# A nanobody against an Fe-S metabolism associated domain

A tyrosine on one of the target's helices stood out in this site, because all three binding loops of the starting nanobody reached it. The target was a bacterial Fe-S metabolism associated domain-containing protein. All structures and outcomes below were predicted by computation, and none was tested experimentally.

Target sequence: MTFDEKIKEYKEHIEVLKDIDKLEVYQWLIGLGKKLTDDSLSETKHTEDNRVSRCQFDLFVDKEDNKFKAWSNAMIAAGYAYILVDIFNSMTEEEFMNTTVEDFKKMKLDEMLTMNRQTGFYQMIEMMLNKS

Starting nanobody: QVQLQESGGGLVQAGGSLRLSCAVSGSTSGIIYTGWYRQAPGKQREFVASIVFLGYTSYRDSVKGRFTISRDNAKNTVYLQMNSLKPEDTAVYYCNAEVLSPVKGEPPYDYWGQGTQVTVSS

In silico complex, binder last:
């Protein structure tokens, strides 16, 4: 599945759930957060350099074994971290080099998050783009 | 609209216990998340514990095993049971709720209480 196809699928899924019942979006995010724990960032990497500091929860992101991984002590943050980890790990090297934070903003994958959570969401994207 | 009122703070000796309450009133049907945060003088506000609408709980590592968050749906009240208190737990404790907007296309709203002081003496 290409990077563009994966983005499109996430965006479409979010829109469908929001139209049915906004609570379904959050139930889905919590379920994704549980999936994050299956292959989460090692505890040794829960360091201040890896912290998404604008997130009021503990949220860490780094690369392990040539893959992005994340960890959070909060279910909703773990949910959106799973989305970002899944997207970034699907990118080719060329896509990674050519994609910017502004491109992610145009995708509007954060519309279901509170404004406070959106700040952490985009900081995580910035950090991931800088960890090539 | 949702209003949050914290209570149960106070002065306690190290090793003691307190139970904080967060009473939630107003339009409570859209609450997806309720959490406790704390802020010590000169420090940033930090996450302590949370409970989502499905009942899953999360804790800051430094309080896990000592603090327990719970919810009484009949009273629309969320509790933070704080045991084995330490001087470093001294802070103003804030209740937070995230509530779905009834307006299509709007993100959910954050609501905050005014805080309750917890002071742990050595």

Residues are numbered sequentially along each chain, without an antibody numbering scheme. The tyrosine was target Tyr26, in a helical stretch that also presented Lys22, Leu23, Gln27, Ile30 and Lys34. The site continued across target Gln56 to Asp58, Asn73 to Ile76, and Glu111 to Gln118. Each variant was made from the best design so far, called the baseline, and compared with it.

## 1. Phe53Leu

Relative to the baseline, Phe53Leu was predicted to bind far worse. In CDR2, the binder's phenylalanine had rested against target Leu23, Tyr26 and Gln27, whereas the leucine variant could not be placed reliably. Leucine is also hydrophobic, so side-chain shape may have mattered on this helix face.

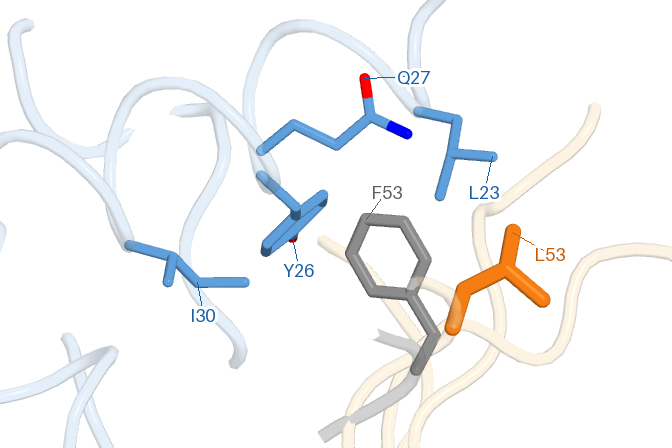
Phe53Leu beside target Leu23, Tyr26, Gln27 and Ile30, with the old side chain gray, the new one orange and target residues blue. Throughout, dashed lines are the polar contacts of just the one model drawn; the description keeps to bonds found in a majority of the models.

## 2. Glu106Val

The Glu106Val variant was modelled as an impaired binder. The CDR3 glutamate had only grazed target Lys22, yet with valine no dependable binding arrangement emerged. So marginal a contact did not explain the loss.

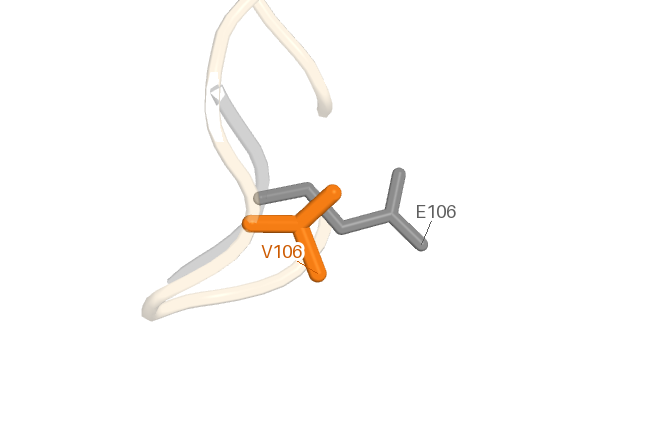
Glu106Val, with no target residue close enough to be drawn.

## 3. Ser58Trp and Ser101Phe

With Ser58Trp and Ser101Phe together, predicted binding went down sharply. Binder Ser58 in CDR2 had hydrogen-bonded to the backbone of target Asn73, and the backbone of binder Ser101 in CDR3 to target Lys22. The variant's position on the target was uncertain. Either bulky ring might have crowded a close polar contact, but their effects could not be separated.

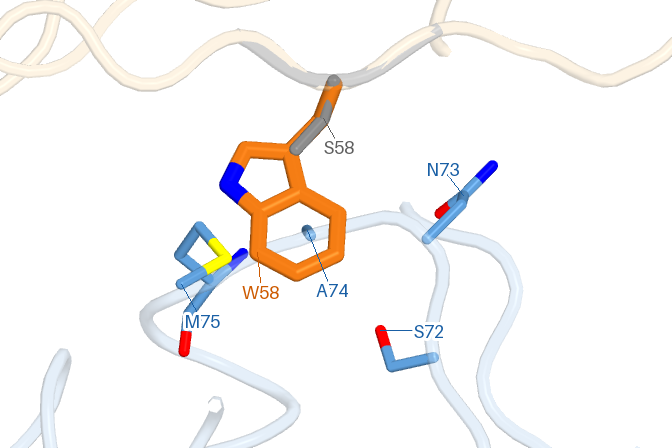
Ser58Trp, with the variant laid onto the earlier design's pose, beside target Ser72, Asn73, Ala74 and Met75.

## 4. Phe53Met

The computed verdict on Phe53Met was greatly reduced binding. As with leucine, no trustworthy pose remained to show what replaced the ring's contacts with target Leu23, Tyr26 and Gln27. Methionine is flexible and nonpolar, so hydrophobicity alone seemed insufficient here in the starting design.

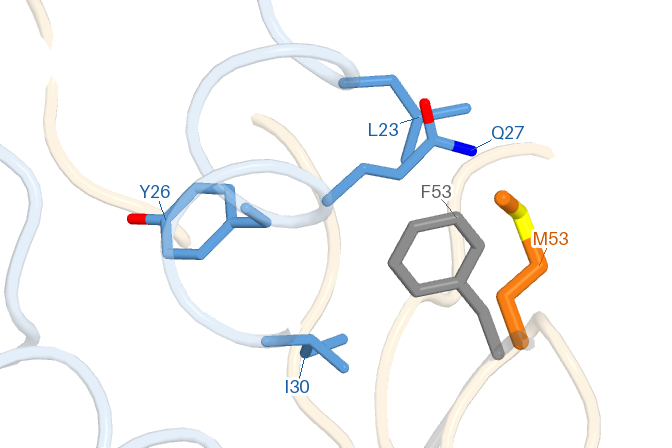
Phe53Met beside target Leu23, Tyr26, Gln27 and Ile30.

## 5. Ser58Arg

For Ser58Arg, the predicted binding outlook was strongly negative. The binder's serine had offered a short hydrogen bond to the backbone of target Asn73, and the arginine variant found no convincing placement. Arginine can also donate hydrogen bonds, but it was probably too long for so close an approach.

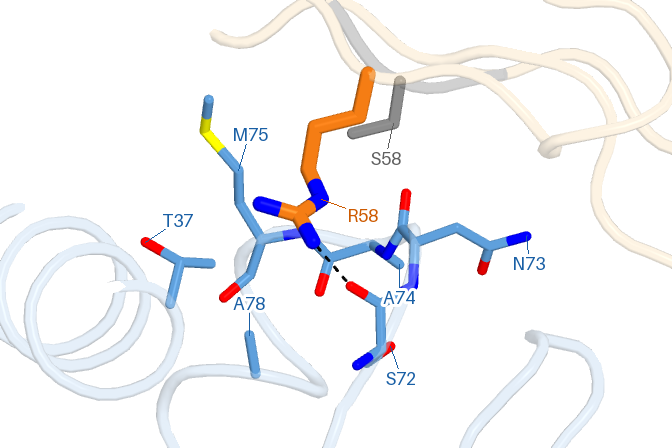
Ser58Arg beside target Thr37, Ser72, Asn73, Ala74, Met75 and Ala78.

## 6. Tyr33Glu

Against the baseline, Tyr33Glu was expected to bind far better. The CDR1 tyrosine had leaned on target Phe57 and Ile76, while the glutamate formed a salt bridge with target Arg117. Elsewhere, binder Glu98 gained a hydrogen bond to target Thr114, and binder Asp110 lost its packing against that threonine.

Arg117 had already paired with binder Glu98 in the starting design. Its broad, positively charged guanidinium group can engage more than one carboxylate, which was apparently worth more than the tyrosine's nonpolar contacts. This variant became the baseline.

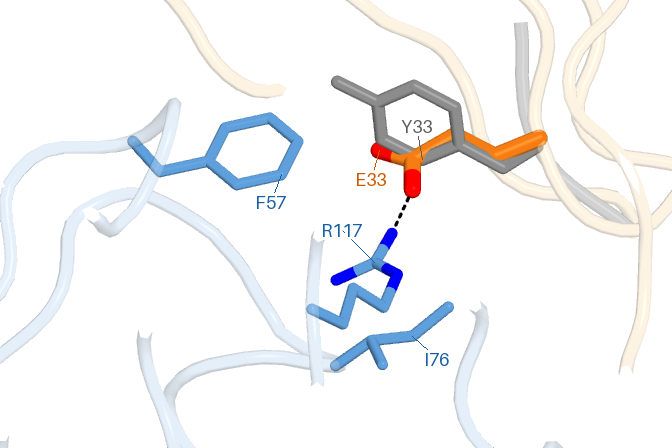
Tyr33Glu beside target Phe57, Ile76 and Arg117.

## 7. Glu106Leu

The Glu106Leu variant came out as an equivalent binder in the prediction. The glutamate's faint touch on target Lys22 gave way to a leucine with no persistent target contact, so the charge seemed dispensable. Valine had fared worse, though on a different baseline. The change was not kept.

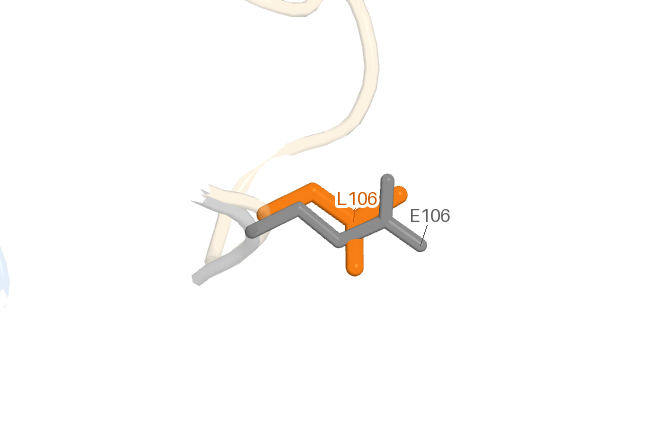
Glu106Leu, with no target residue near enough to appear.

## 8. Pro108Ile

With Pro108Ile, modelled binding fell steeply. The CDR3 proline had nestled against target Met112, Leu113 and Thr114. Isoleucine kept Met112 and Thr114 and reached target Tyr26, but lost Leu113. Proline's compact ring also restrains the backbone, so the change may have cost both fit and loop shape.

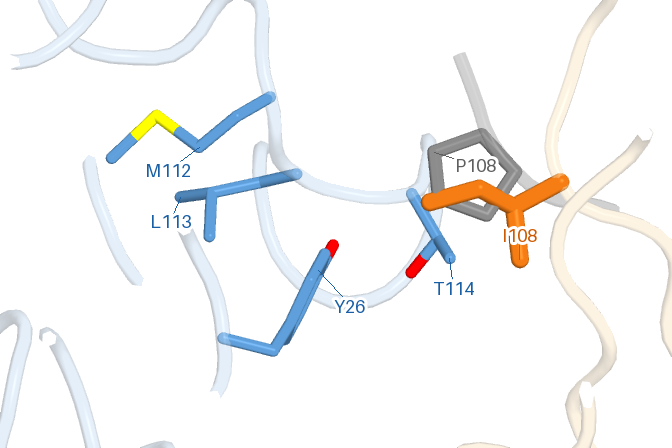
Pro108Ile beside target Tyr26, Met112, Leu113 and Thr114.

## 9. Pro108Tyr

The predicted verdict on Pro108Tyr was reduced binding. Tyrosine left target Met112 and Leu113, lay against Thr114 and Met115, and hydrogen-bonded to the backbone of Asn116. Packing was also lost between binder Tyr37 and target Gln56, and between binder Glu98 and target Arg117. The new hydrogen bond apparently did not repay these losses.

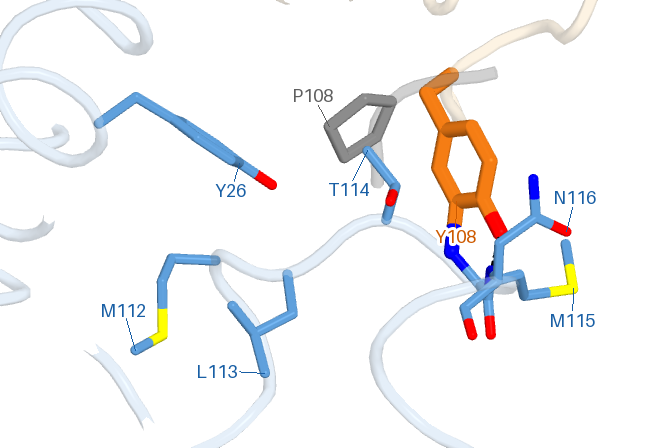
Pro108Tyr beside target Tyr26, Met112, Leu113, Thr114, Met115 and Asn116.

## 10. Asp110Glu

The computed binding outlook for Asp110Glu was about neutral. In this baseline, the CDR3 aspartate only brushed target Thr114 and Asn116, and glutamate was similarly loose against target Gln56 and Asn116. Lengthening a side chain with so little hold seemed to cost little. The baseline retained aspartate.

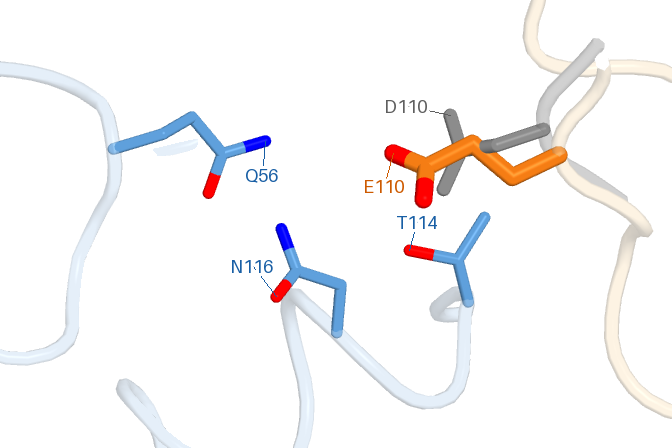
Asp110Glu beside target Gln56, Thr114 and Asn116.

## 11. Tyr56Val

Compared with the baseline, Tyr56Val was predicted to bind much more weakly. The CDR2 tyrosine had covered target Ile30, Lys34 and Met75 and hydrogen-bonded to Lys34. Valine only skimmed Ile30 and Met75. It likely lacked both the reach to cover this patch and a polar tip for the lysine.

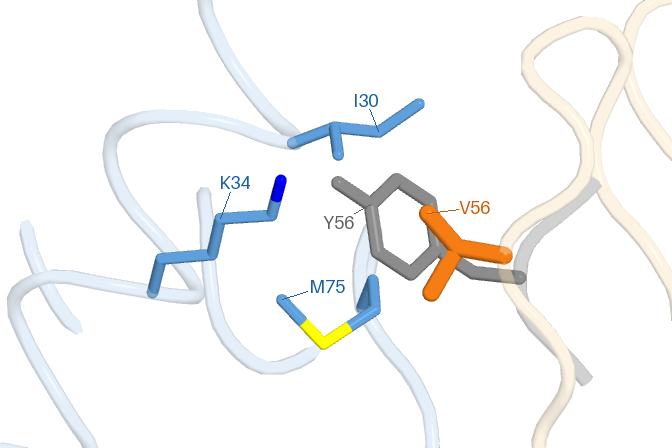
Tyr56Val beside target Ile30, Lys34 and Met75.

## 12. Val52Tyr and Asp110Glu

The variant carrying Val52Tyr and Asp110Glu was modelled as a severely impaired binder. In CDR2, tyrosine kept the valine's contacts with target Ile30 and Ile76, added Met75, and hydrogen-bonded to the backbones of Met75 and Ile76. Binder residue 110 stayed on the fringe of target Thr114 and Asn116.

Elsewhere, binder Leu54 lost target Ile30, binder Ser58 lost its packing on target Ala74, and binder Glu98 lost its hydrogen bond to target Thr114. Local gains thus came with scattered losses, and the result could not be assigned to either change alone.

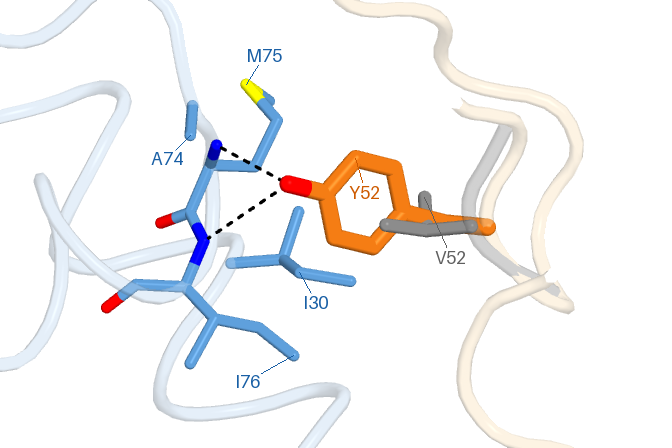
Val52Tyr beside target Ile30, Ala74, Met75 and Ile76.

## 13. Tyr56Asp and Ser58Asp

With Tyr56Asp and Ser58Asp, expected binding dropped a long way. Binder Tyr56 had spanned target Ile30, Lys34 and Met75, while binder Ser58 had bonded to the backbone of target Asn73 and touched Ala74. No reliable complex was obtained with the aspartates. Short, charged side chains plausibly suited this partly nonpolar surface poorly despite the nearby lysine, although their individual effects remained unknown.

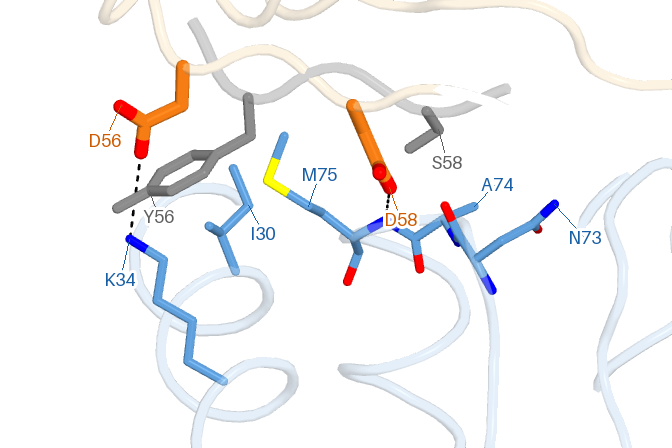
Ser58Asp and Tyr56Asp beside target Ile30, Lys34, Asn73, Ala74 and Met75.

## 14. Pro108Leu

The modelled verdict on Pro108Leu was much weaker binding. Leucine touched target Tyr26 and Thr114 but gave up the proline's contacts with Met112 and Leu113, and binder Glu98 lost its packing against target Arg117. Isoleucine, tyrosine and leucine had all lost Leu113, suggesting that proline seated the loop in a way these larger residues could not.

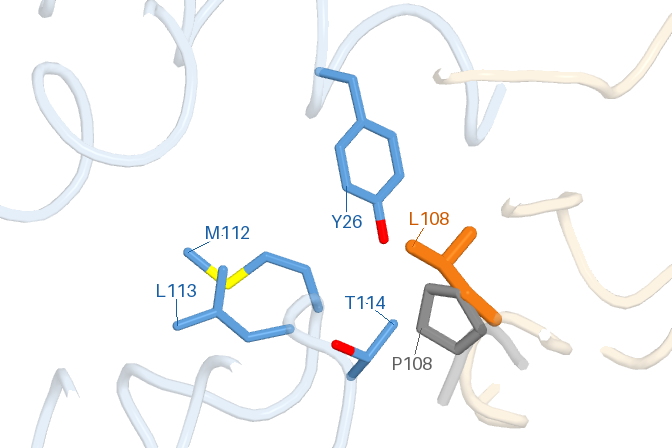
Pro108Leu beside target Tyr26, Met112, Leu113 and Thr114.

## 15. Val52Tyr and Glu106Leu

For Val52Tyr with Glu106Leu, the predicted binding outlook was positive. Binder Tyr52 kept the valine's contacts with target Ile30 and Ile76, and added packing against Met75 and a hydrogen bond to its backbone. Binder residue 106 traded a glancing contact with target Lys22 for one with Glu111. Binder Asp110 regained its packing on target Thr114, while binder Leu54 lost target Ile30 and binder Ser58 lost target Ala74.

A ring with a hydroxyl plausibly suited this mix of nonpolar side chains and exposed backbone. Glu106Leu alone had been neutral, but Val52Tyr was never tried alone and had fared badly with Asp110Glu, so the gain belonged to the pair. Both changes entered the baseline.

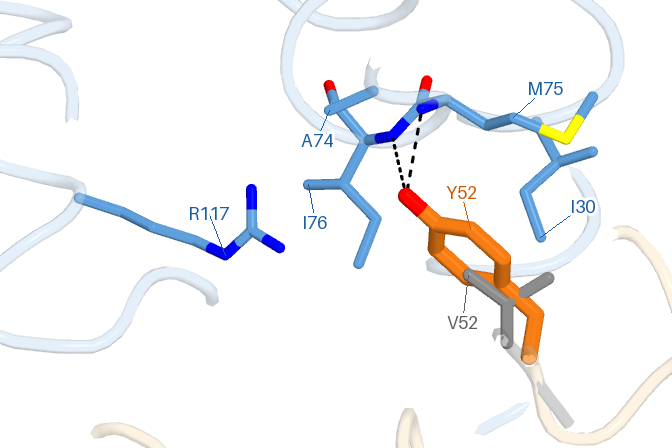
Val52Tyr beside target Ile30, Ala74, Met75, Ile76 and Arg117.

## 16. Leu54Asn

Relative to that baseline, Leu54Asn was computed to bind better. Having lost target Ile30, the CDR2 leucine had been resting only against target Gln27. Asparagine replaced that contact with a hydrogen bond. An amide of similar size was probably a better partner for the glutamine, and the change was carried forward.

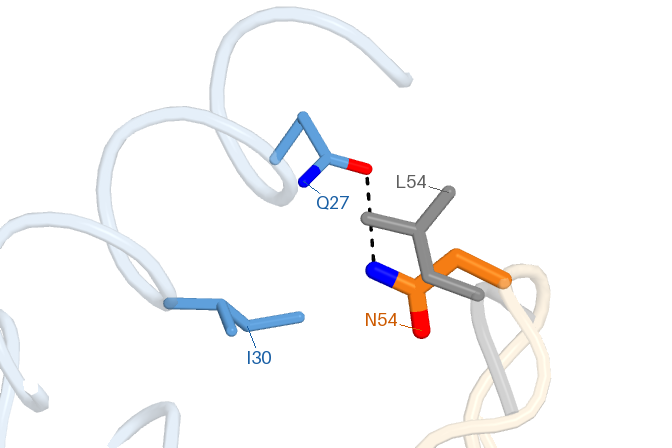
Leu54Asn beside target Gln27 and Ile30.

## 17. Phe53Ile and Tyr109Gln

The variant with Phe53Ile and Tyr109Gln was predicted to be a roughly equivalent binder. Isoleucine held target Leu23 and Gln27 but not Tyr26, and binder residue 109 in CDR3 remained marginal to target Thr114. Binder Tyr37 lost target Gln56, and binder Asn54 lost its hydrogen bond to target Gln27.

The contacts did not explain why these losses were tolerated. An aromatic ring at binder position 53 was evidently not essential in every setting, though the side chain, companion change and baseline all differed from the earlier attempts. Neither change was kept.

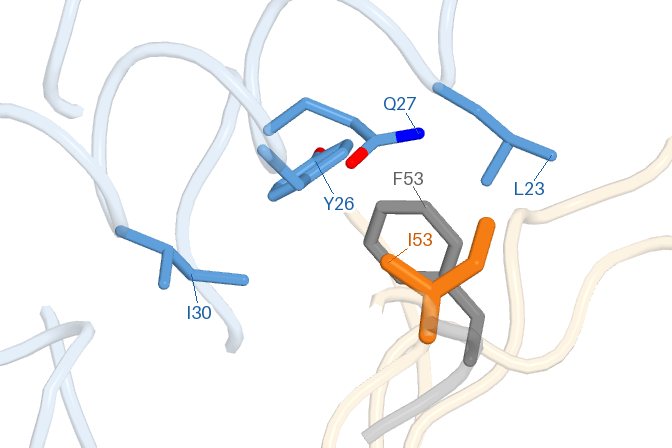
Phe53Ile beside target Leu23, Tyr26, Gln27 and Ile30.

## 18. Asp110Glu

With Asp110Glu on this baseline, predicted binding went down sharply. The binder's aspartate now lay against target Thr114 and hydrogen-bonded to it, whereas glutamate bonded to target Asn116 instead. The same change had been neutral when aspartate was loosely engaged. Once there was a close fit to lose, the extra methylene apparently became costly.

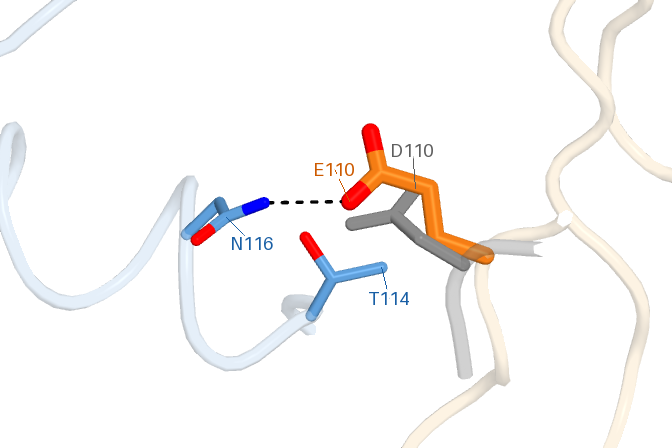
Asp110Glu beside target Thr114 and Asn116.

## The resulting design

The best design was variant 16, carrying Tyr33Glu, Val52Tyr, Leu54Asn and Glu106Leu. It was predicted to bind far better than the starting nanobody, with a confidently modelled interface.

Final nanobody: QVQLQESGGGLVQAGGSLRLSCAVSGSTSGIIETGWYRQAPGKQREFVASIYFNGYTSYRDSVKGRFTISRDNAKNTVYLQMNSLKPEDTAVYYCNAEVLSPVKGLPPYDYWGQGTQVTVSS

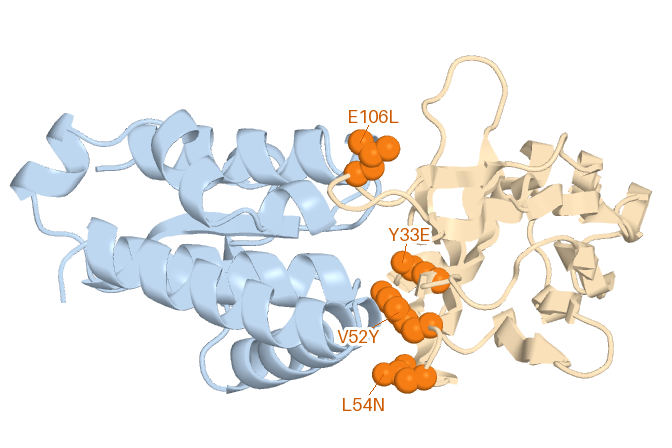
The whole final complex, with the target pale blue, the binder pale orange and side chains that differ from the start as orange spheres.

## What the predictions favored

Around target Arg117 and Thr114, the predictions favored acidic side chains of suitable length. Binder Glu33 and Glu98 both paired with the arginine, while the shorter Asp110 fitted the threonine. Next to them, target Met112 and Leu113 were best served by binder Pro108.

Along the target's Tyr26 helix, the favored binder offered nonpolar cover from Ile32, Phe53 and Leu100, with the amide of Asn54 facing target Gln27. Binder Tyr52 and Tyr56 covered the patch formed by target Ile30, Met75 and Ile76, hydrogen-bonding to the Met75 backbone and to target Lys34, respectively. The small binder Ser58 suited the backbone of target Asn73. Framework Tyr37 and Phe47 met target Gln56 and Phe57 but were never varied, nor was binder Asp61, which sat near the like charge of target Asp58.

The predictions argued against replacing binder Pro108, shortening Tyr56, putting bulky or charged residues at position 58, using leucine or methionine at 53, or lengthening Asp110 once it had engaged target Thr114. Because the same change could fare differently in different company, each preference was best supported in the design where it appeared.